# A Small Strand-Rich Binder on an Apolar Helix-and-Strand Surface

The target is a secreted protein from Streptomycetaceae, or perhaps one domain of it. Its binding site poses a familiar problem: much of the surface is greasy and shallow, offering small side chains and prolines rather than deep pockets, while polar groups and exposed backbone lie close by. A binder must cover the apolar part without leaving those polar groups unsatisfied.

Target sequence: MAAVIVGLGVWWLLKSLADSWAPPDDHVAASDRRVCPQTSMNNDPLADATSHFELVLPRGATGVVFTATVGGLQGDSDLSLRFTTTAAGLASFLTASRISPPTPTTRVTDGDWTIFPSSSKPTGPCGLTPPVGPHMVYSQDQPDGPMGSSPRSVAVDMTDPAHPVVWVDALDI

Starting minibinder, 66 residues: DYELLYYDDFYDEDLGLDYYVELYESYVYDEDGNERLVTYLDIEAYYYDDDGNEELYYSWIGYYYN

A model of the two together, with the target as the first chain:
């Protein structure tokens, strides 16, 4: 009788402590359901990662899935993110995050499957892969960061232009 | 020549910007002379200055090769 009550109490206490020991920002505890199950251990809060990469998610974004690491011993960080939004939300995201277009002098090169090399395309979080096809559009920029260039790669799935799906990879090594 | 696939315009009251969103296709020619179809997503935001002139605030273009 007593051992069972103590065991249940310890379980609730550990759960409560885990919930309370998360970073001080709005995203606490490792129970964020938007984190990929296979990579959720030691994953950093989404708000910390988006703040680090100067990304501003639109209000009402849905289908959010991500993996994130912020601030290793060398200051390295990475984010992979997918979300669904509206045309207005997409415009707000790009404007508020100040996503730059590619350099205008970039030539379109024959033989390449994209204007953007494969290293500039988002790879997708959680084993999810961005679709390929005529409804996908790509952009990349490289804003200056504390460790030098911090590339951000964006893919927008325009299959339904009223509800685009946005895929973002960002890296600061 | 281009083919417009999607168009929207709207005003964002929070930012004070007039947005234009276009999705369109156009042909380009590569170095070997092969015709390639390219999809563009073009997003532009404008405001009016104190003199009433329309000024570009933000521009973004994404691309896809078909």
């Amino acid at each position: 009788m007593a051992a069972v009550i103590v065991g249940l109490g310890v379980w609730w206490l550990l759960k409560s402590l885990a919930d309370s020991w998360a970073p001080p920002d709005d995203h606490v505890a490792a129970s964020d359901r938007r984190v990929c199950p296979q990579t959720s251990m030691n994953n950093d809060p989404l708000a910390d990662a988006t703040s680090h990469f100067e990304l501003v998610l639109p209000r009402g974004a849905t289908g959010v899935v991500f993996t994130a690491t912020v601030g290793g011993l060398q200051g390295d960080s990475d984010l992979s993110l997918r979300f669904t939004t509206t045309a207005a939300g997409l415009a707000s995201f790009l404007t508020a995050s100040r996503i730059s277009p590619p350099t205008p002098t970039t030539r379109v090169t024959d033989g390449d499957w994209t204007i953007f090399p494969s290293s500039s395309k988002p790879t997708g979080p959680c084993g999810l892969t961005p679709p390929v096809g005529p409804h996908m559009v790509y952009s990349q920029d490289q804003p200056d960061g504390p460790m030098g260039s911090s590339p951000r790669s964006v893919a927008v799935d325009m299959t339904d232009p009223a509800h685009p799906v946005v895929w973002v990879d960002a890296l600061d090594i | 020549d281009y083919e417009l696939l999607y168009y929207d315009d709207f005003y964002d009251e929070d930012l004070g910007l007039d947005y234009y969103v276009e999705l369109y296709e156009s042909y380009v020619y590569d170095e070997d002379g092969n015709e390639r179809l390219v999809t563009y997503l073009d997003i532009e935001a404008y405001y009016y200055d104190d003199d009433g002139n329309e000024e570009l605030y933000y521009s973004w273009i994404g691309y896809y090769y078909n």

On the target, helical residues Ala87, Ala88, Leu90, Ala91, Leu94 and Thr95 form one apolar patch. Strand residues Val137 and Val156, with Met158 in a nearby loop, form another. Loops carrying Pro101, Pro102, Pro134 and Pro161 surround them, and Arg59, Asp112 and Trp113 add charge and aromaticity. The binder answers with four strands rich in tyrosine. Every structure and every binding outcome below is computed, not measured, and any of them could be wrong.

All mutations are in the binder. Each mutant is compared with the running best, which at first is the starting design.

## 1. p.Leu41Tyr and p.Ile61Leu

Leu41, on strand 3, lies against the target's Val137, Val156 and Met158. Ile61, on strand 4, only grazes Pro101, Pro102, Tyr138 and Ser139. What happens to predicted binding with p.Leu41Tyr and p.Ile61Leu together is that it goes down. The model cannot place either new side chain reliably, so the contacts give no explanation. A bulkier, more polar tyrosine may suit the apolar patch less well than leucine, but the pair does not isolate that effect. The starting design remains the running best.

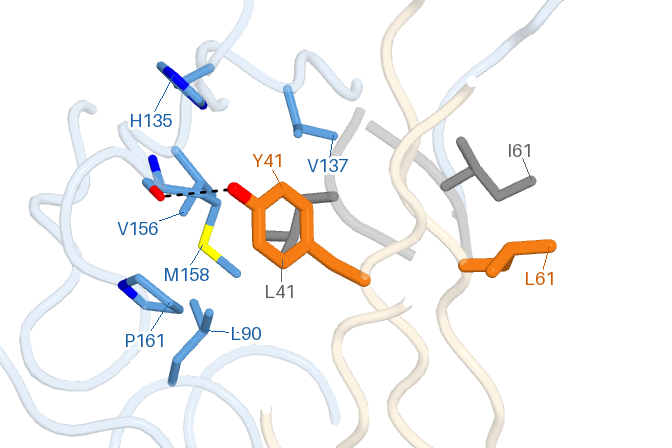
Close-up of p.Leu41Tyr, with the old side chain in gray, the new one in orange and target residues Leu90, His135, Val137, Val156, Met158 and Pro161 in blue. Only one of the repeated predictions is pictured each time, with dashes for its possible hydrogen bonds; the text counts only contacts that most of the models share.

## 2. p.Leu23Tyr and p.Asp30Tyr

Leu23, on strand 2, rests on the target's Met158. Asp30, at the far end of the same strand, has no lasting contact. The predicted effect of p.Leu23Tyr with p.Asp30Tyr on target engagement is a large improvement relative to the running best. Tyr23 keeps Met158 and adds a side-chain hydrogen bond to the backbone of Pro134; Tyr30 still finds no stable partner. Tyrosine's mix of aromatic surface and polar hydroxyl probably suits position 23, though the two mutations are not separated. Both are carried forward.

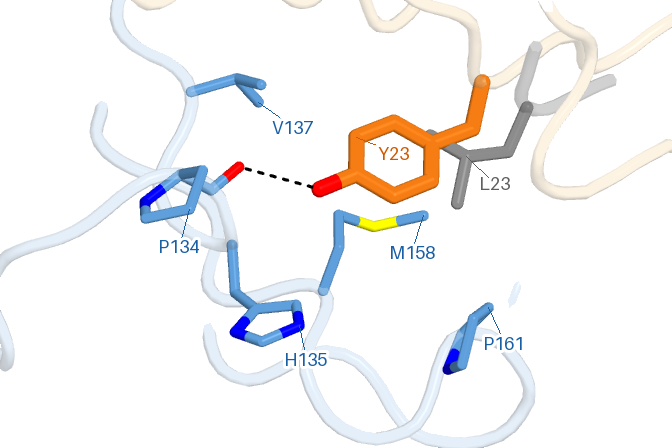
Close-up of p.Leu23Tyr beside target residues Pro134, His135, Val137, Met158 and Pro161.

## 3. p.Ser26Glu

Ser26, also on strand 2, makes no steady contact with the target. Looking at p.Ser26Glu, the predicted binding verdict is favorable, by a clear margin. Glu26 merely brushes the target's Trp113. Elsewhere, Thr39 now rests on Pro134, while Tyr64 loses Tyr138. These modest changes do not really explain the gain. The mutant becomes the running best.

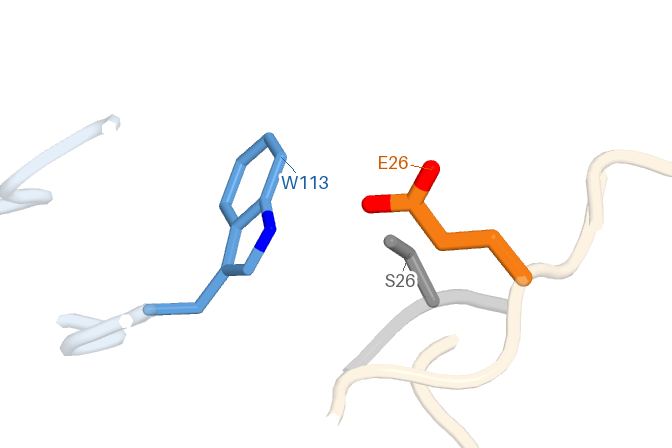
Close-up of p.Ser26Glu beside target residue Trp113.

## 4. p.Tyr6Phe

Tyr6, on strand 1, lies against the target's Pro161. The mutation removes only its hydroxyl. If we introduce p.Tyr6Phe, what we will see, according to the prediction, is looser binding. Yet Phe6 keeps Pro161 and gains Ala87, while Leu15 loses its contact with Thr95. Losing a polar group may matter here, but no hydrogen bond to the target was recorded for Tyr6, so the contacts leave the result largely unexplained. Tyr6 stays.

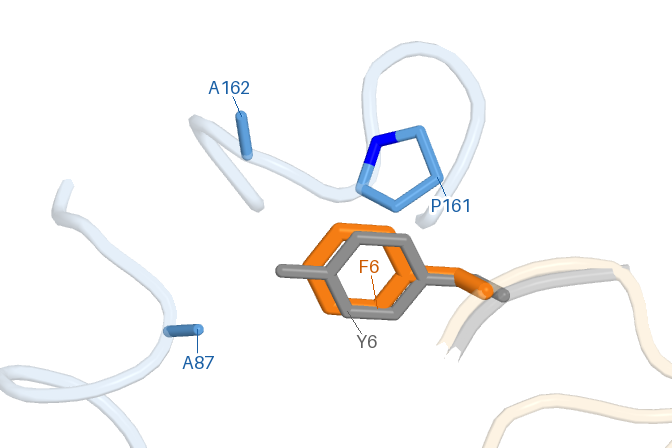
Close-up of p.Tyr6Phe beside target residues Ala87, Pro161 and Ala162.

## 5. p.Tyr40Lys

Tyr40, on strand 3, skims the target's Trp113 and Val137. Here p.Tyr40Lys is predicted to keep binding about steady. Lys40 has no lasting contact, and neighboring Thr39 loses both its hydrogen bond to the backbone of Pro134 and its packing there. Since Tyr40 contributed so little contact, its replacement is plausibly tolerated. With no gain to keep, the running best is unchanged.

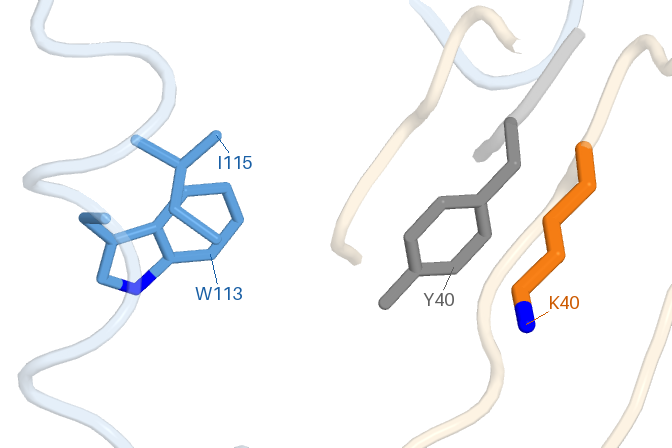
Close-up of p.Tyr40Lys beside target residues Trp113 and Ile115.

## 6. p.Tyr6Phe and p.Tyr64Thr

Tyr6 again starts against the target's Pro161. Tyr64, near the end of strand 4, covers Gly133 and Pro134. Computed for p.Tyr6Phe with p.Tyr64Thr: weaker binding to the target. Phe6 touches Ala87, Pro161 and Ala162. Thr64 holds Pro134, reaches Met136 and forms a side-chain hydrogen bond to its backbone. Even these gains do not rescue the prediction. Threonine's smaller surface may be a poor exchange for tyrosine, but p.Tyr6Phe was already unfavorable alone, so position 64 cannot be judged separately. Neither mutation is kept.

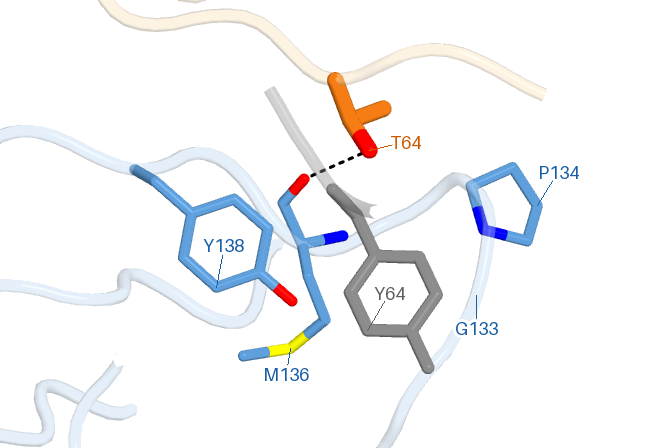
Close-up of p.Tyr64Thr beside target residues Gly133, Pro134, Met136 and Tyr138.

## 7. p.Asp14Asn and p.Tyr64Ile

Asp14, in a loop between strands 1 and 2, forms a salt bridge with the target's Arg59. Tyr64 lies on Gly133 and Pro134. What happens to binding with p.Asp14Asn and p.Tyr64Ile is that it is predicted to go down. Asn14 just grazes Arg59, while Ile64 contacts Pro134, Met136 and Tyr138. Tyr23 exchanges its hydrogen bond to the Pro134 backbone for one to His135. Neutral asparagine cannot replace the salt bridge, a likely part of the loss, although the pairing hides each share. The running best stands.

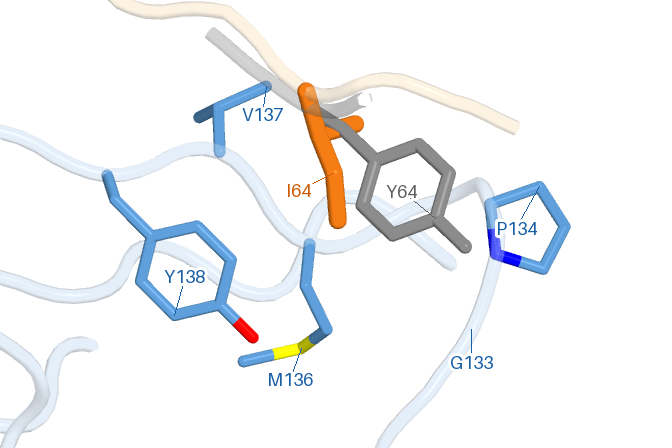
Close-up of p.Tyr64Ile beside target residues Gly133, Pro134, Met136, Val137 and Tyr138.

## 8. p.Asp14Trp and p.Ile61Leu

Asp14 still pairs with the target's Arg59, and Ile61 lightly touches Pro101 and Ser139. The predicted effect of p.Asp14Trp with p.Ile61Leu on target engagement is a large reduction relative to the running best. Trp14 has no steady contact, Leu61 only skims Pro102, and the whole binder shifts. Thr39 loses Pro134 entirely. Tryptophan lacks the negative charge that faced Arg59, which probably hurts, but the shift and the second mutation blur the cause. Both are dropped.

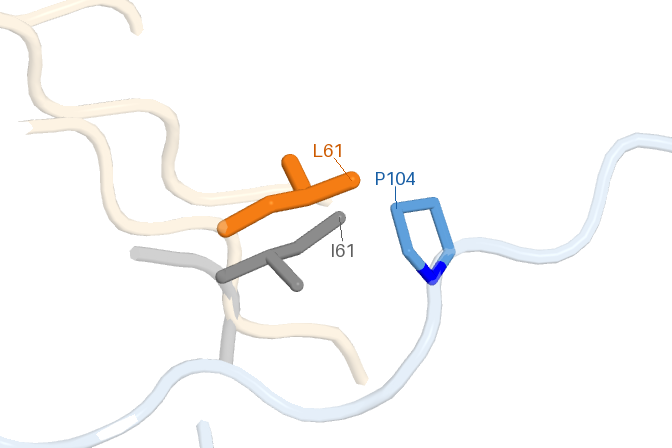
Close-up of p.Ile61Leu beside target residue Pro104.

## 9. p.Tyr23Trp and p.Tyr29Phe

Tyr23 lies on the target's Met158 and hydrogen-bonds to the backbone of Pro134. Tyr29, further along strand 2, brushes Gly111, Asp112 and Trp113. Looking at p.Tyr23Trp with p.Tyr29Phe, the predicted binding verdict is strongly unfavorable. Trp23 spreads over His135, Met158 and Pro161 but loses the hydrogen bond; Phe29 keeps no stable contact. More aromatic surface at position 23 evidently does not ensure a better prediction, and the lost polar contact may contribute. Both tyrosines remain.

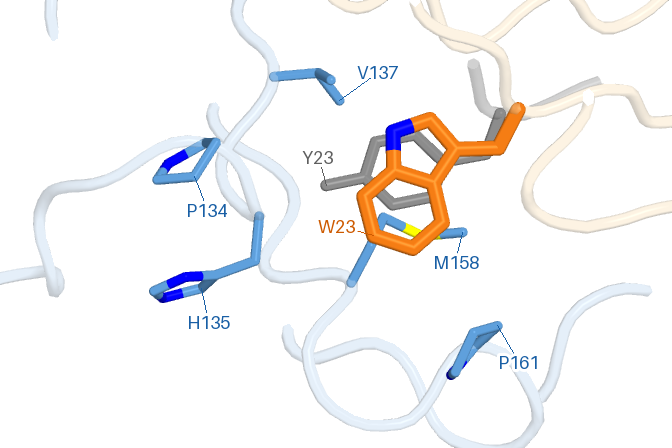
Close-up of p.Tyr23Trp beside target residues Pro134, His135, Val137, Met158 and Pro161.

## 10. p.Thr39Ser and p.Tyr57Phe

Thr39, on strand 3, both hydrogen-bonds to the target's Pro134 backbone and packs there. Tyr57, on strand 4, sits on Thr95. If we introduce p.Thr39Ser and p.Tyr57Phe, what we will see is looser binding, as modelled. Ser39 keeps the hydrogen bond but not the packing, and Phe57 has only a fleeting contact with Thr95. Serine lacks threonine's methyl group, so lost apolar contact is a reasonable partial explanation. The running best is retained.

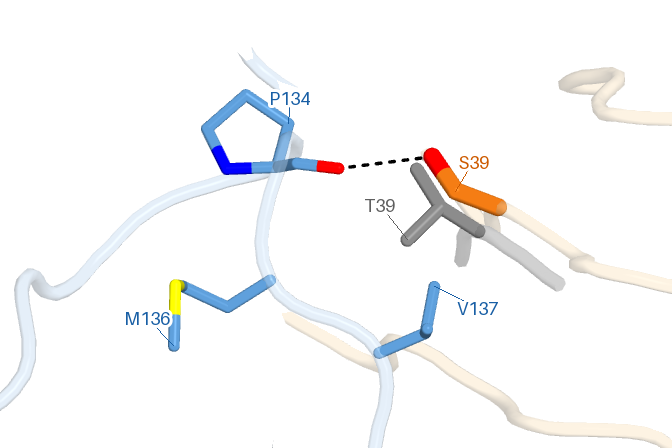
Close-up of p.Thr39Ser beside target residues Pro134, Met136 and Val137.

## 11. p.Tyr23Leu and p.Trp60Leu

Tyr23 holds the target's Met158 and the Pro134 backbone. Trp60, on strand 4, covers Leu94, Ile99 and Ser139 and hydrogen-bonds to Ser139. Here p.Tyr23Leu with p.Trp60Leu is predicted to lower binding sharply. Neither leucine can be placed with confidence, so no new contacts can be trusted. Leucine offers neither an aromatic ring nor a polar group, which may explain some of the loss at either position. Both mutations are discarded.

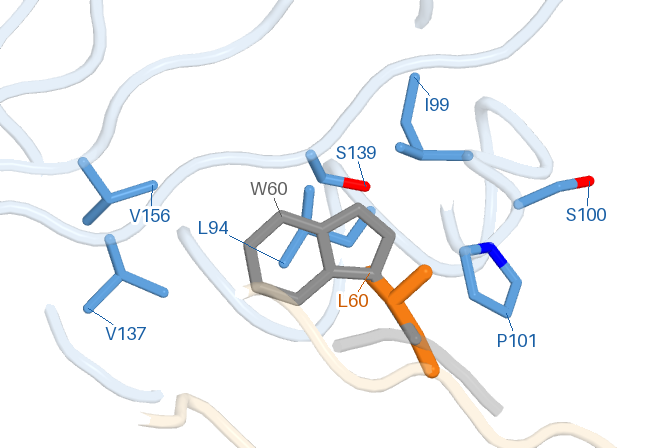
Close-up of p.Trp60Leu beside target residues Leu94, Ile99, Ser100, Pro101, Val137, Ser139 and Val156.

## 12. p.Trp60Thr and p.Tyr64Thr

Trp60 begins with the same contacts to the target's Leu94, Ile99 and Ser139, and Tyr64 with Gly133 and Pro134. Computed for p.Trp60Thr with p.Tyr64Thr: much weaker binding to the target. Thr60 keeps Leu94 and hydrogen-bonds to the Ile99 backbone; Thr64 moves to Met136 and Tyr138. Two large aromatic side chains have become small ones, and the lost surface probably outweighs the new hydrogen bond. The running best is unchanged.

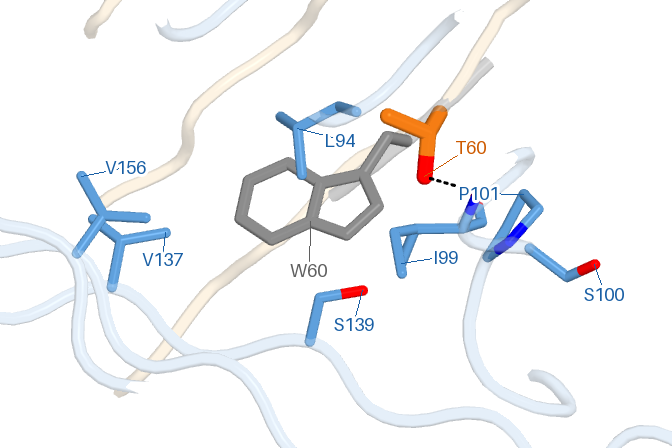
Close-up of p.Trp60Thr beside target residues Leu94, Ile99, Ser100, Pro101, Val137, Ser139 and Val156.

## 13. p.Phe10Ala and p.Trp60Phe

Phe10, on strand 1, covers the target's Ala87, Ala88 and Ala91. Trp60 still spans Leu94, Ile99 and Ser139, with its hydrogen bond to Ser139. What happens to binding with p.Phe10Ala and p.Trp60Phe is that it is predicted to go up clearly. Ala10 barely reaches Ala88, but Phe60 meets Leu94, Ser100, Pro101, Pro102 and Ser139. Tyr19 gains packing on Ser92 and Thr95 while losing its hydrogen bond to Thr95. Phenylalanine keeps an aromatic face for the proline-rich loop, a plausible benefit, but the pair cannot show which mutation helps. Both join the running best.

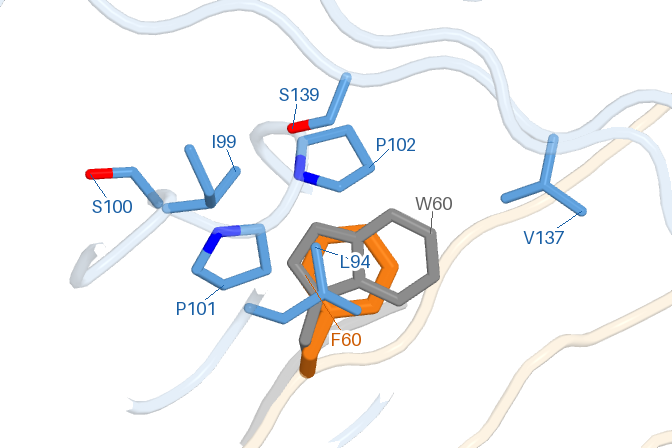
Close-up of p.Trp60Phe beside target residues Leu94, Ile99, Ser100, Pro101, Pro102, Val137 and Ser139.

## 14. p.Arg36Lys and p.Tyr58Val

Arg36, on strand 3, grazes the target's Asp112. Tyr58, on strand 4, lies against Leu94, Thr95 and Arg98 and hydrogen-bonds to the backbone of Leu94 and Ile99. The predicted effect of p.Arg36Lys with p.Tyr58Val on target engagement is a reduction relative to the running best. Lys36 gains a salt bridge with Asp110, while Val58 touches Leu94, Ile99 and Pro101. The binder shifts, and Asp14 loses Arg59. Valine's side chain cannot form Tyr58's hydrogen bonds, a likely cost. Neither change is adopted.

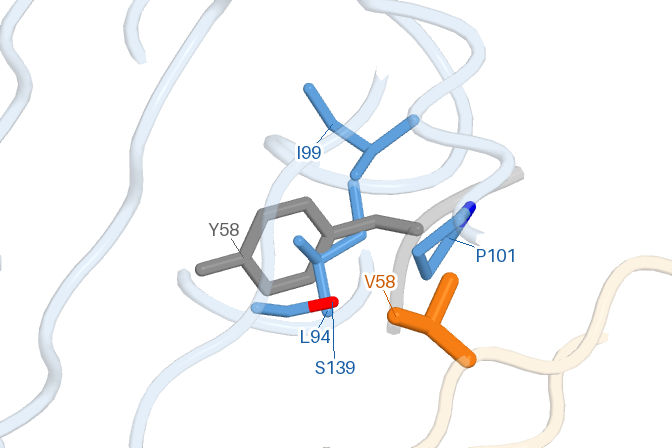
Close-up of p.Tyr58Val, with the old binder laid onto the new pose, beside target residues Leu94, Ile99, Pro101 and Ser139.

## 15. p.Arg36Gln and p.Leu41Ala

Arg36 again has only a slight contact with the target's Asp112. Leu41 now fills the space by Leu90, Val137 and Met158. Looking at p.Arg36Gln with p.Leu41Ala, the predicted binding verdict is strongly unfavorable. Gln36 settles on Trp113, but Ala41 retains only Val137. Alanine's small side chain gives up apolar contact, a probable contributor to the loss. Arg36 and Leu41 stay.

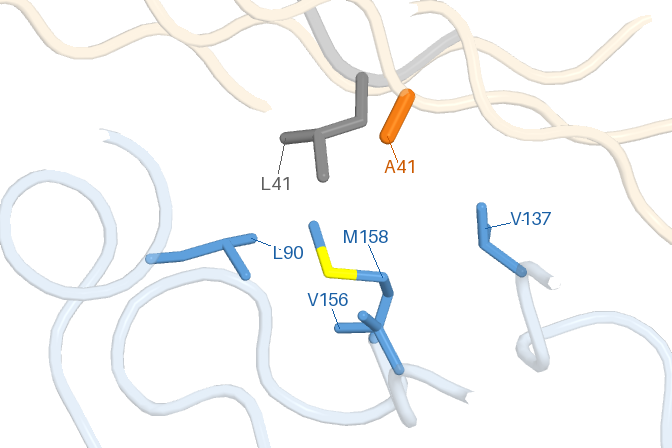
Close-up of p.Leu41Ala beside target residues Leu90, Val137, Val156 and Met158.

## 16. p.Tyr30Leu and p.Ile43Arg

Tyr30 now lightly touches the target's Val108 and Thr109. Ile43, on strand 3, packs against Leu90 and Ala91. If we introduce p.Tyr30Leu and p.Ile43Arg, what we will see is much looser binding, by prediction. Neither new side chain has a dependable position. Placing arginine's charge against an apolar patch is a likely problem, though p.Tyr30Leu may also contribute. The running best is the mutant from section 13.

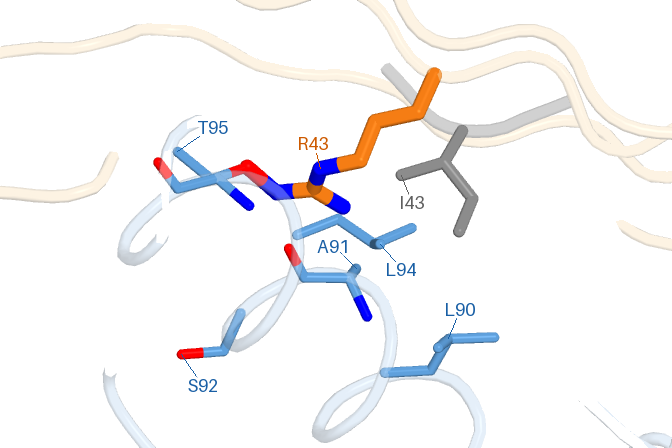
Close-up of p.Ile43Arg beside target residues Leu90, Ala91, Ser92, Leu94 and Thr95.

## The final design

The overall best carries p.Phe10Ala, p.Leu23Tyr, p.Ser26Glu, p.Asp30Tyr and p.Trp60Phe, and is predicted to bind far better than the starting design.

Final binder sequence: DYELLYYDDAYDEDLGLDYYVEYYEEYVYYEDGNERLVTYLDIEAYYYDDDGNEELYYSFIGYYYN

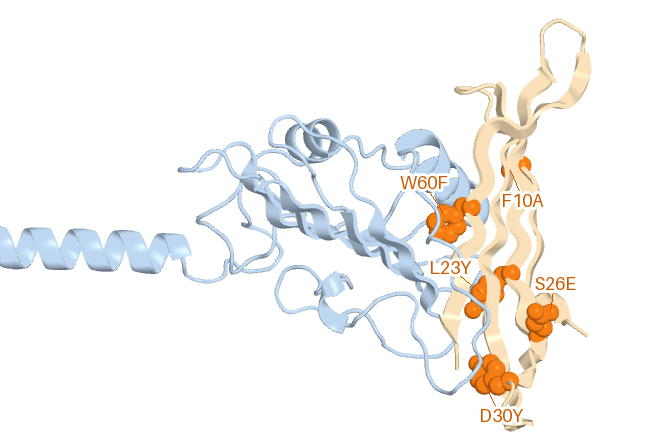
The whole final complex, with the target in pale blue, the binder in pale orange and the side chains that differ from the start as orange spheres.

## What this target wants from a binder

The predictions favor apolar side chains at binder positions 41 and 43, facing the target's Leu90, Ala91, Val137 and Met158. Leucine at 41 outperforms the pairs containing tyrosine or alanine there, and isoleucine at 43 outperforms the pair containing arginine. Avoid shrinking the first or charging the second.

Around the loops and helix end, tyrosine is favored at 23 and 58, where it combines aromatic surface with hydrogen bonding. At 60, phenylalanine belongs to the favored pair, whereas leucine and threonine appear only in poor ones. Tyrosine at 64 also remains preferable to the tested combinations with threonine or isoleucine. Tyr6 has the clearest support, since removing its hydroxyl alone weakens predicted binding, even though the contacts do not say why.

Keep a negative charge at 14 to face Arg59, and threonine at 39 to meet Pro134; both suggestions rest on paired mutations. Glutamate at 26 is favored on its own, while position 40 tolerates lysine. The broad lesson is to match apolar surface with apolar side chains, use aromatics that can also satisfy polar groups, and not expect one new hydrogen bond or salt bridge to repay lost contact elsewhere.